Researcher: The target is tRNA pseudouridine synthase B from the Bacteroidota/Chlorobiota group.

Target sequence: MTLAKGKPFKPDWNGKGEILLVDKPEEWTSFDVVKKVRSLFRIGKIGHAGTLDPKATGLLILCTGPRTKSVTRFMELEKVYLGTMELGISTASFDMETPILARRSIEGVSEELLRSVMARFTGKQLQVPPMYSAAKFGGKPLYKFARRGRTVERATKEISVDLFDLVAFDPPRVQFAVRCSKGTYIRSLVHDVGTELGCGAVLTALRRTRIGSYDVRDAWTVDELITLKGRPAAA

Starting nanobody, numbered sequentially: QLQLVESGGGLVQAGGSLRLSCTASGSTDRMGWFRQGPGKEREFVAVIFVSTGVTYYVDSVKGRFTISRDNAKNTLYLQMNSLKSEDTAVYYCAANAYEGGTNQSYWGKGTRVTVSS

This is the structural model for those sequences.
Amino acid sequence: MTLAKGKPFKPDWNGKGEILLVDKPEEWTSFDVVKKVRSLFRIGKIGHAGTLDPKATGLLILCTGPRTKSVTRFMELEKVYLGTMELGISTASFDMETPILARRSIEGVSEELLRSVMARFTGKQLQVPPMYSAAKFGGKPLYKFARRGRTVERATKEISVDLFDLVAFDPPRVQFAVRCSKGTYIRSLVHDVGTELGCGAVLTALRRTRIGSYDVRDAWTVDELITLKGRPAAA
Amino acid sequence: QLQLVESGGGLVQAGGSLRLSCTASGSTDRMGWFRQGPGKEREFVAVIFVSTGVTYYVDSVKGRFTISRDNAKNTLYLQMNSLKSEDTAVYYCAANAYEGGTNQSYWGKGTRVTVSS
Repeated sequence: MTLAKGKPFKPDWNGKGEILLVDKPEEWTSFDVVKKVRSLFRIGKIGHAGTLDPKATGLLILCTGPRTKSVTRFMELEKVYLGTMELGISTASFDMETPILARRSIEGVSEELLRSVMARFTGKQLQVPPMYSAAKFGGKPLYKFARRGRTVERATKEISVDLFDLVAFDPPRVQFAVRCSKGTYIRSLVHDVGTELGCGAVLTALRRTRIGSYDVRDAWTVDELITLKGRPAAA
Repeated sequence: QLQLVESGGGLVQAGGSLRLSCTASGSTDRMGWFRQGPGKEREFVAVIFVSTGVTYYVDSVKGRFTISRDNAKNTLYLQMNSLKSEDTAVYYCAANAYEGGTNQSYWGKGTRVTVSS
């Protein structure tokens, strides 16, 4: 059973298990959301079906009880994101988690040029892997290890980008929408666009709006879930 | 349909050098090298963005490998110096090309590099 907004909230967390749609707030890890929901509803077995970085927001699917066996199914689904990139800068992490390495003029970057470059990244492609991740290692940001020359080789993925649209052109900031296969690193997509433009680009904001047929508009915020727990039992 | 033809693989002693080549039958946006070692998944080695000339490498090969391209011949090179036994792999040329309104990925058949101690 999928627990989504606008439907009765009568969970069987540990028996049949549930699929819960959560809108992850900024600065929380995916694990923080799992811990909060587990504690709030005293759930025995719970996990999430696809990590969002702490700076990202949007749809996070939680599975409880026997439904935790379905996690892989959700991880295989296509995703839709809204994002913001900043043109004219480069970082080792392809986002704002590490220091700016270079700044370049964006004076030659028109909306028309950007649209044409983005179109060339629609379809099947091979990504330059993000060697520096926002993920933490022993409680420390991974960029500290990468700055010391320590790296982790990552398996190459072929990805599919089915839609990559310019939403707002307000340089140096650009808003976009993307629909893509599992395993797509939006940070890498932005980085590669910036490389093709010649000026660099980094991801500054990211929101996952869909996983397969599941939509963030139907997802509970953490605050809404807290409010539900505070309600008297439904009649 | 874009074709990628690799050459230059072989057996070499540790510390030695090899130069891999890959000729593309048409225009590409990006070209690169990937490798698959024994019992491992295929991994990224190096890429060149054709229009800008910008290159990126996996850290384990920086300072030892050089990717380059001869634009006139549509030929990609990987100069591999100071080879180590862990560089033993099948090396694949890969390319991204924009065709028919969409980006496409292409792979060569691979060329084997064996580094003996």

Modeller: All structures and binding effects discussed here are predicted by computation, not measured.

Researcher: What does the edit F49G do to the binder?

Modeller: It is predicted to impair binding severely. Binder Phe49 rests against Asp192 and Thr195 on a target helix. Glycine has no side chain to cover that surface, which may be why the variant cannot be placed reliably on the target.

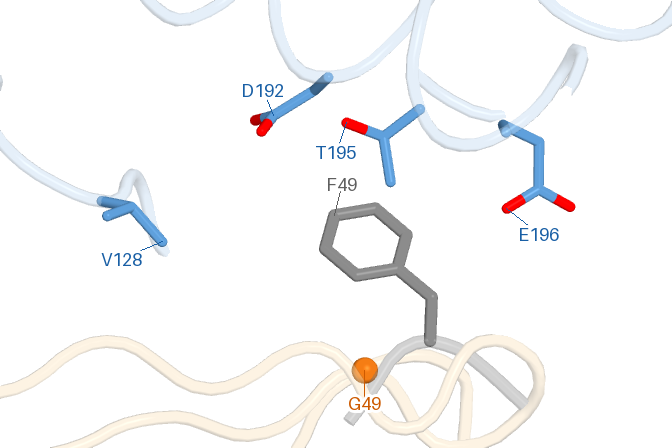
F49G is shown with the old side chain in gray, the new residue in orange, and target Val128, Asp192, Thr195 and Glu196 in blue. Throughout, dashed lines are the polar contacts of just the one model drawn; a bond that most other predictions lack is treated as absent in the text.

Researcher: What about N103S?

Modeller: This variant ranks higher and becomes the parent sequence. Serine keeps asparagine's hydrogen bonds to the backbone of target loop residues Thr122 and Lys124, and adds contact with Gly123. The smaller side chain may fit the loop more closely, although binder Arg42 loses its backbone bond to target Thr156.

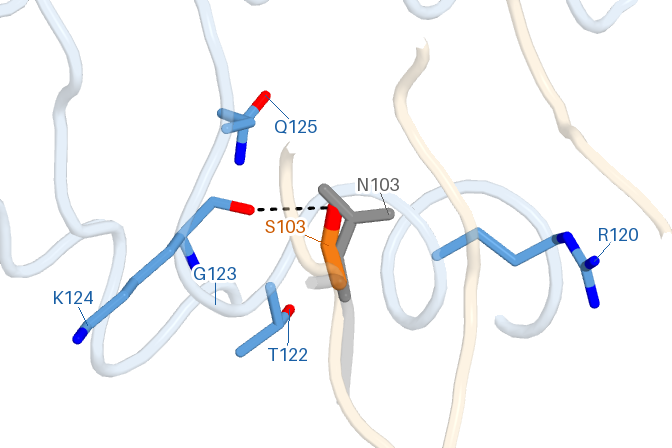
N103S is shown beside the target loop from Thr122 to Gln125.

Researcher: How does S51R fare?

Modeller: It is predicted to boost binding and is carried forward. Binder Ser51 hydrogen-bonds to target Glu196, near the end of the helix. Arginine forms a salt bridge with that glutamate and also bonds to its backbone, which may anchor it better.

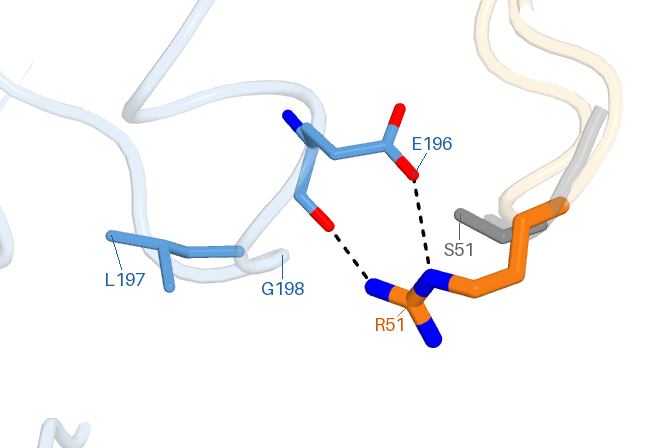
S51R is shown with target Glu196, Leu197 and Gly198.

Researcher: And the same substitution elsewhere, S105R?

Modeller: That is predicted to destabilize the complex greatly. Binder Ser105 lies against target Gln125 and Leu126 and hydrogen-bonds to Glu158. With arginine, no dependable binding arrangement emerges. It is probably too long for this space, despite the nearby negative charge.

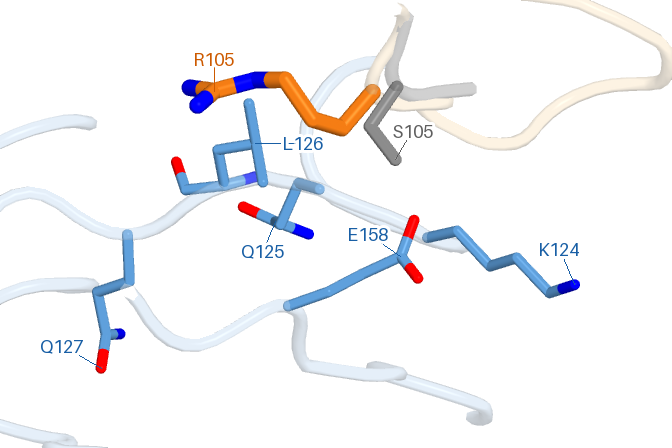
S105R is overlaid on the parent sequence's pose, near target Gln125, Leu126 and Glu158.

Researcher: What happens with S105V?

Modeller: Binding is predicted to improve, so valine joins the parent sequence. It gives up serine's hydrogen bond but nestles among target Lys124, Gln125, Leu126 and Glu158, suggesting that compact nonpolar packing suits this spot. Other contacts shift too: binder Phe44 gains a hydrogen bond to target Thr156, while binder Gln104 loses its backbone bond to target Lys124.

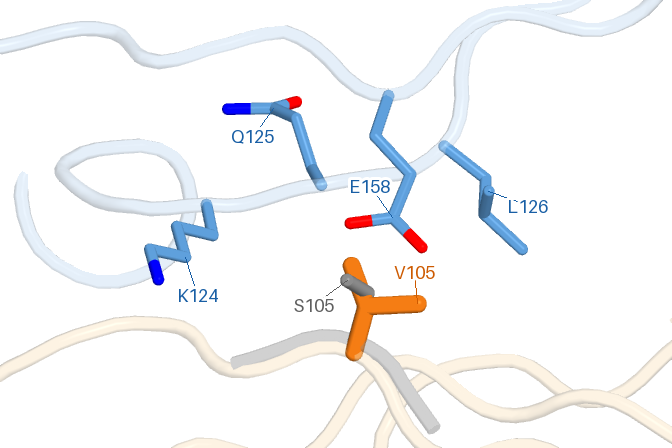
S105V is shown among target Lys124, Gln125, Leu126 and Glu158.

Researcher: What does T52F do?

Modeller: It is predicted to stabilize the complex and is kept. Binder Thr52 touches target Glu196, whereas phenylalanine reaches Gly198, just past the helix. Glycine leaves its backbone accessible to a flat ring. That contact may outweigh losses elsewhere, including the salt bridge from binder Arg51 and the hydrogen bond from binder Phe44.

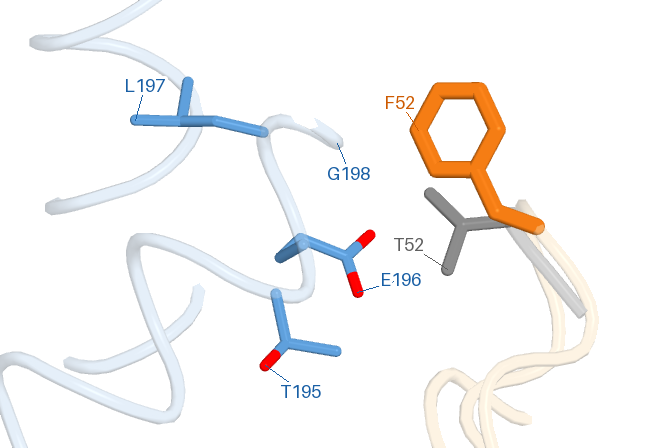
T52F is shown near target Glu196, Leu197 and Gly198.

Researcher: How does V105T compare?

Modeller: It ranks far lower, so valine stays. Threonine has a similar shape, with a hydroxyl replacing a methyl. It hydrogen-bonds to target Glu158 and the Gln125 backbone but loses valine's packing against Lys124 and Gln125. The new bonds may not repay the lost packing and the cost of taking a hydroxyl out of water.

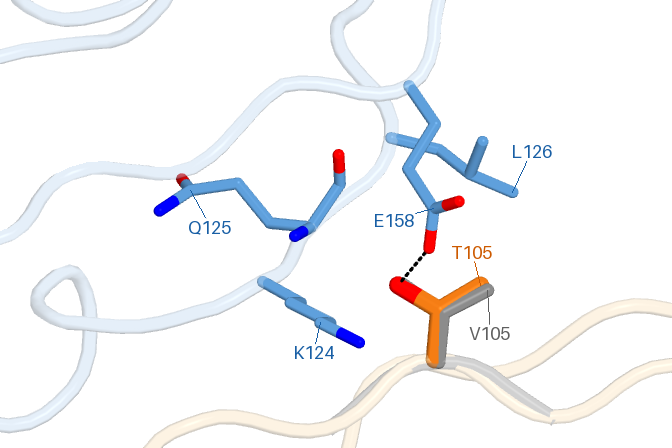
V105T is shown with target Lys124, Gln125, Leu126 and Glu158.

Researcher: What about Y98H?

Modeller: The edit is predicted to diminish binding. Both rings lean on Arg120 in a target helix, so the contacts do not explain the drop. Histidine's smaller, more polar ring may offer a poorer surface.

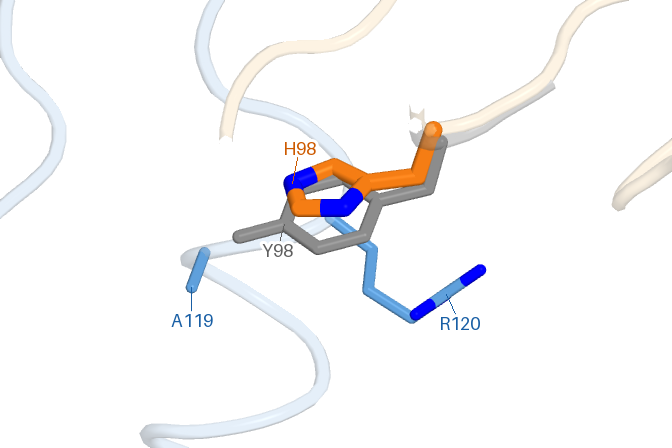
Y98H is shown beside target Ala119 and Arg120.

Researcher: And F52Q?

Modeller: It ranks about level with the parent sequence, which keeps Phe52. Glutamine still reaches target Gly198, and also touches Glu196 and bonds to its backbone. Binder Arg51 regains its salt bridge as well. Reaching Gly198 seems to matter more than having a ring or adding polar contacts.

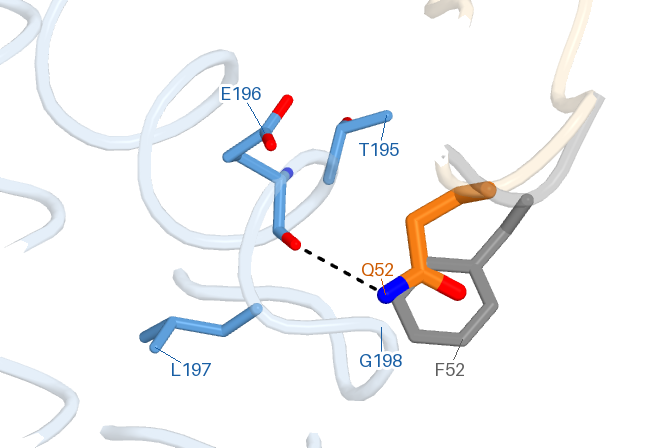
F52Q is shown with target Glu196, Leu197 and Gly198.

Researcher: What is the effect of R30L?

Modeller: It is predicted to impair binding. Binder Arg30 lies against target Phe121, while leucine leaves that ring and only grazes Leu126. Binder Tyr56 also loses its packing against target Thr195. Arginine's length and flat, charged tip may suit an aromatic partner better.

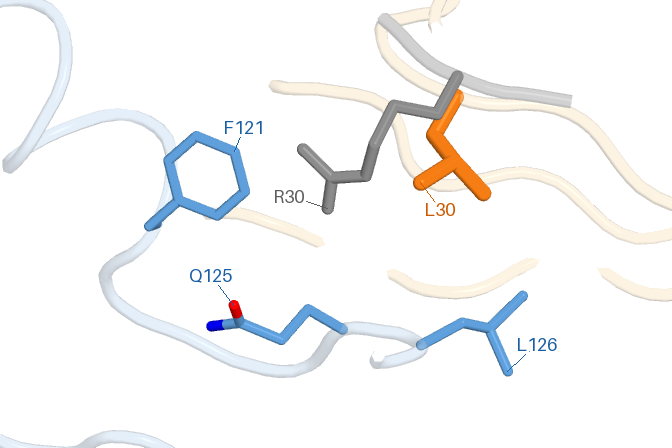
R30L is shown near target Phe121, Gln125 and Leu126.

Researcher: And R30V at the same position?

Modeller: This variant ranks far below the parent sequence. Valine touches target Phe121 as arginine does, so contact alone is apparently not enough. Binder Phe44 and Tyr56 lose their packing against target Pro129 and Thr195, respectively, suggesting that the short, branched side chain changes how the nanobody sits.

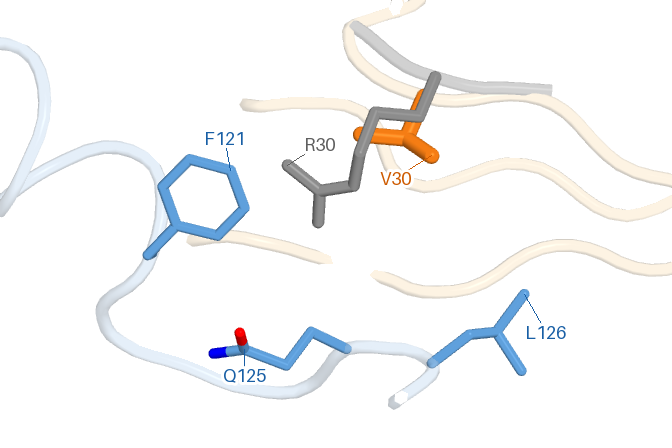
R30V is shown with target Phe121, Gln125 and Leu126.

Researcher: How does Y98F turn out?

Modeller: Predicted binding is essentially unchanged, and Tyr98 remains in the binder. Phenylalanine preserves the contact with target Arg120 and also touches Ala119. Taken with the histidine variant, this suggests that the six-membered ring matters and the hydroxyl is dispensable.

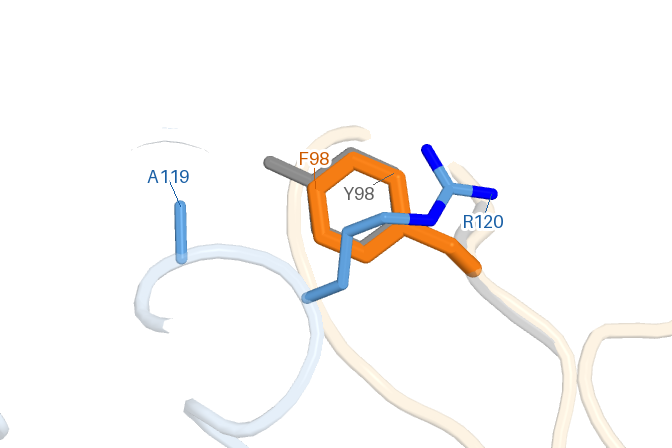
Y98F is shown next to target Ala119 and Arg120.

Researcher: What about adding a hydroxyl with F49Y?

Modeller: That is predicted to diminish binding sharply. The ring still meets target Val128, Asp192 and Thr195, and Asp192 gains a hydrogen bond from the tyrosine and a salt bridge from binder Arg30. However, binder Tyr56 loses both its bond to and its packing against target Thr195, and binder Asn96 separates from target Gln125. Accommodating the hydroxyl appears to disturb the surrounding interface.

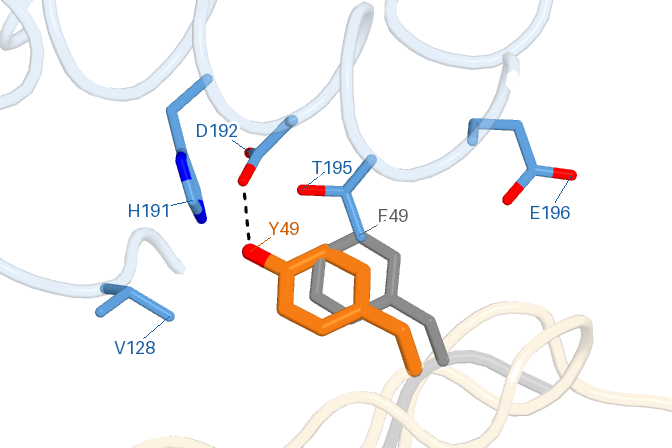
F49Y is shown with target Val128, His191, Asp192 and Thr195.

Researcher: What does R51N change?

Modeller: The ranking hardly moves, so the parent sequence retains Arg51. Asparagine hydrogen-bonds to the backbone of target Glu196 just as arginine does. That bond, which the original serine lacks, may count for more than positive charge.

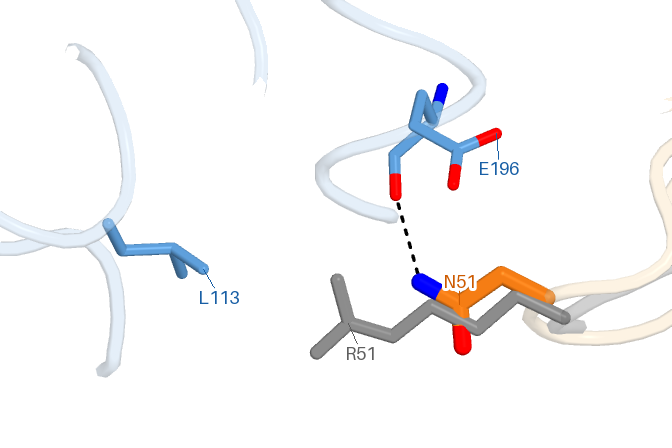
R51N is shown near target Leu113 and Glu196.

Researcher: How does N96Y fare?

Modeller: It is predicted to destabilize the complex severely. Binder Asn96 sits against target Gln125 and hydrogen-bonds to the Leu126 backbone. The tyrosine variant has no trustworthy placement, perhaps because its ring cannot fit against this loop.

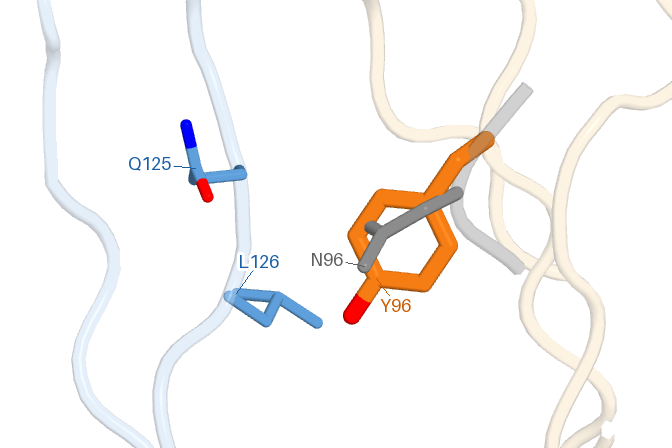
N96Y is shown beside target Gln125 and Leu126.

Researcher: And N96V?

Modeller: It ranks lower and is not kept. Valine touches target Leu126, but its side chain cannot make asparagine's hydrogen bond, and its position loses contact with Gln125. Binder Arg30 and Ser103 gain bonds to target Gln125, apparently without making up the difference.

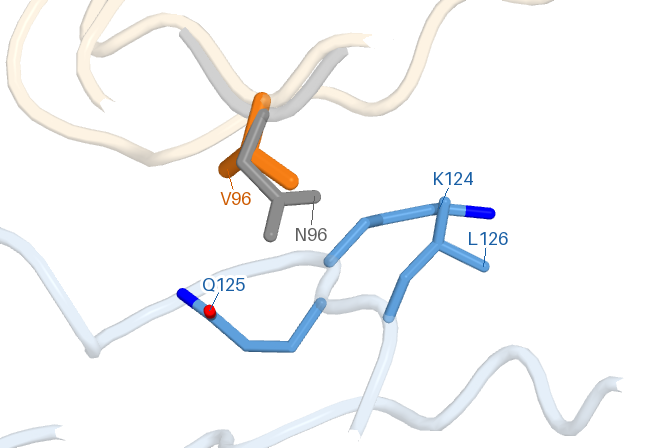
N96V is shown with target Lys124, Gln125 and Leu126.

Researcher: Which design is best overall?

Modeller: The one carrying N103S, S51R, S105V and T52F. It ranks far higher than the starting nanobody, and its interface is predicted with confidence.

Its sequence is: QLQLVESGGGLVQAGGSLRLSCTASGSTDRMGWFRQGPGKEREFVAVIFVRFGVTYYVDSVKGRFTISRDNAKNTLYLQMNSLKSEDTAVYYCAANAYEGGTSQVYWGKGTRVTVSS

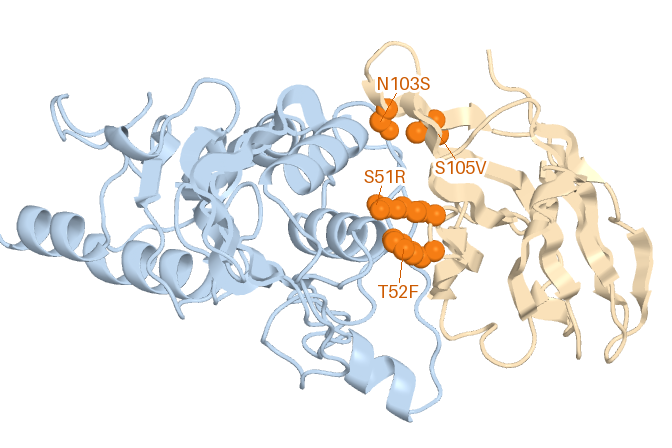
The whole complex is shown with the target in pale blue, the binder in pale orange and the side chains changed by S51R, T52F, N103S and S105V as orange spheres.

Researcher: What does this target want from a binder?

Modeller: The predictions favor a close fit along the target loop from Thr122 to Leu126. On the binder, that means a small serine at 103 pairing backbone to backbone, asparagine at 96 bonding to the loop's backbone, and a compact, nonpolar valine at 105.

Against the target helix around Asp192 to Glu196, they favor binder Phe49, with Tyr56 keeping its hold on target Thr195. Binder position 51 suits arginine or asparagine, which bond to the target's Glu196 backbone, and 52 suits phenylalanine or glutamine, which reach its Gly198. Target Arg120 and Phe121 are best met by tyrosine or phenylalanine at binder position 98 and arginine at 30, respectively.

The predictions disfavor bulky side chains at binder positions 96 and 105, valine at 96, glycine at 49, histidine at 98 and shorter aliphatic side chains at 30. They also disfavor a hydroxyl at 49 or 105, where new hydrogen bonds come with lost packing.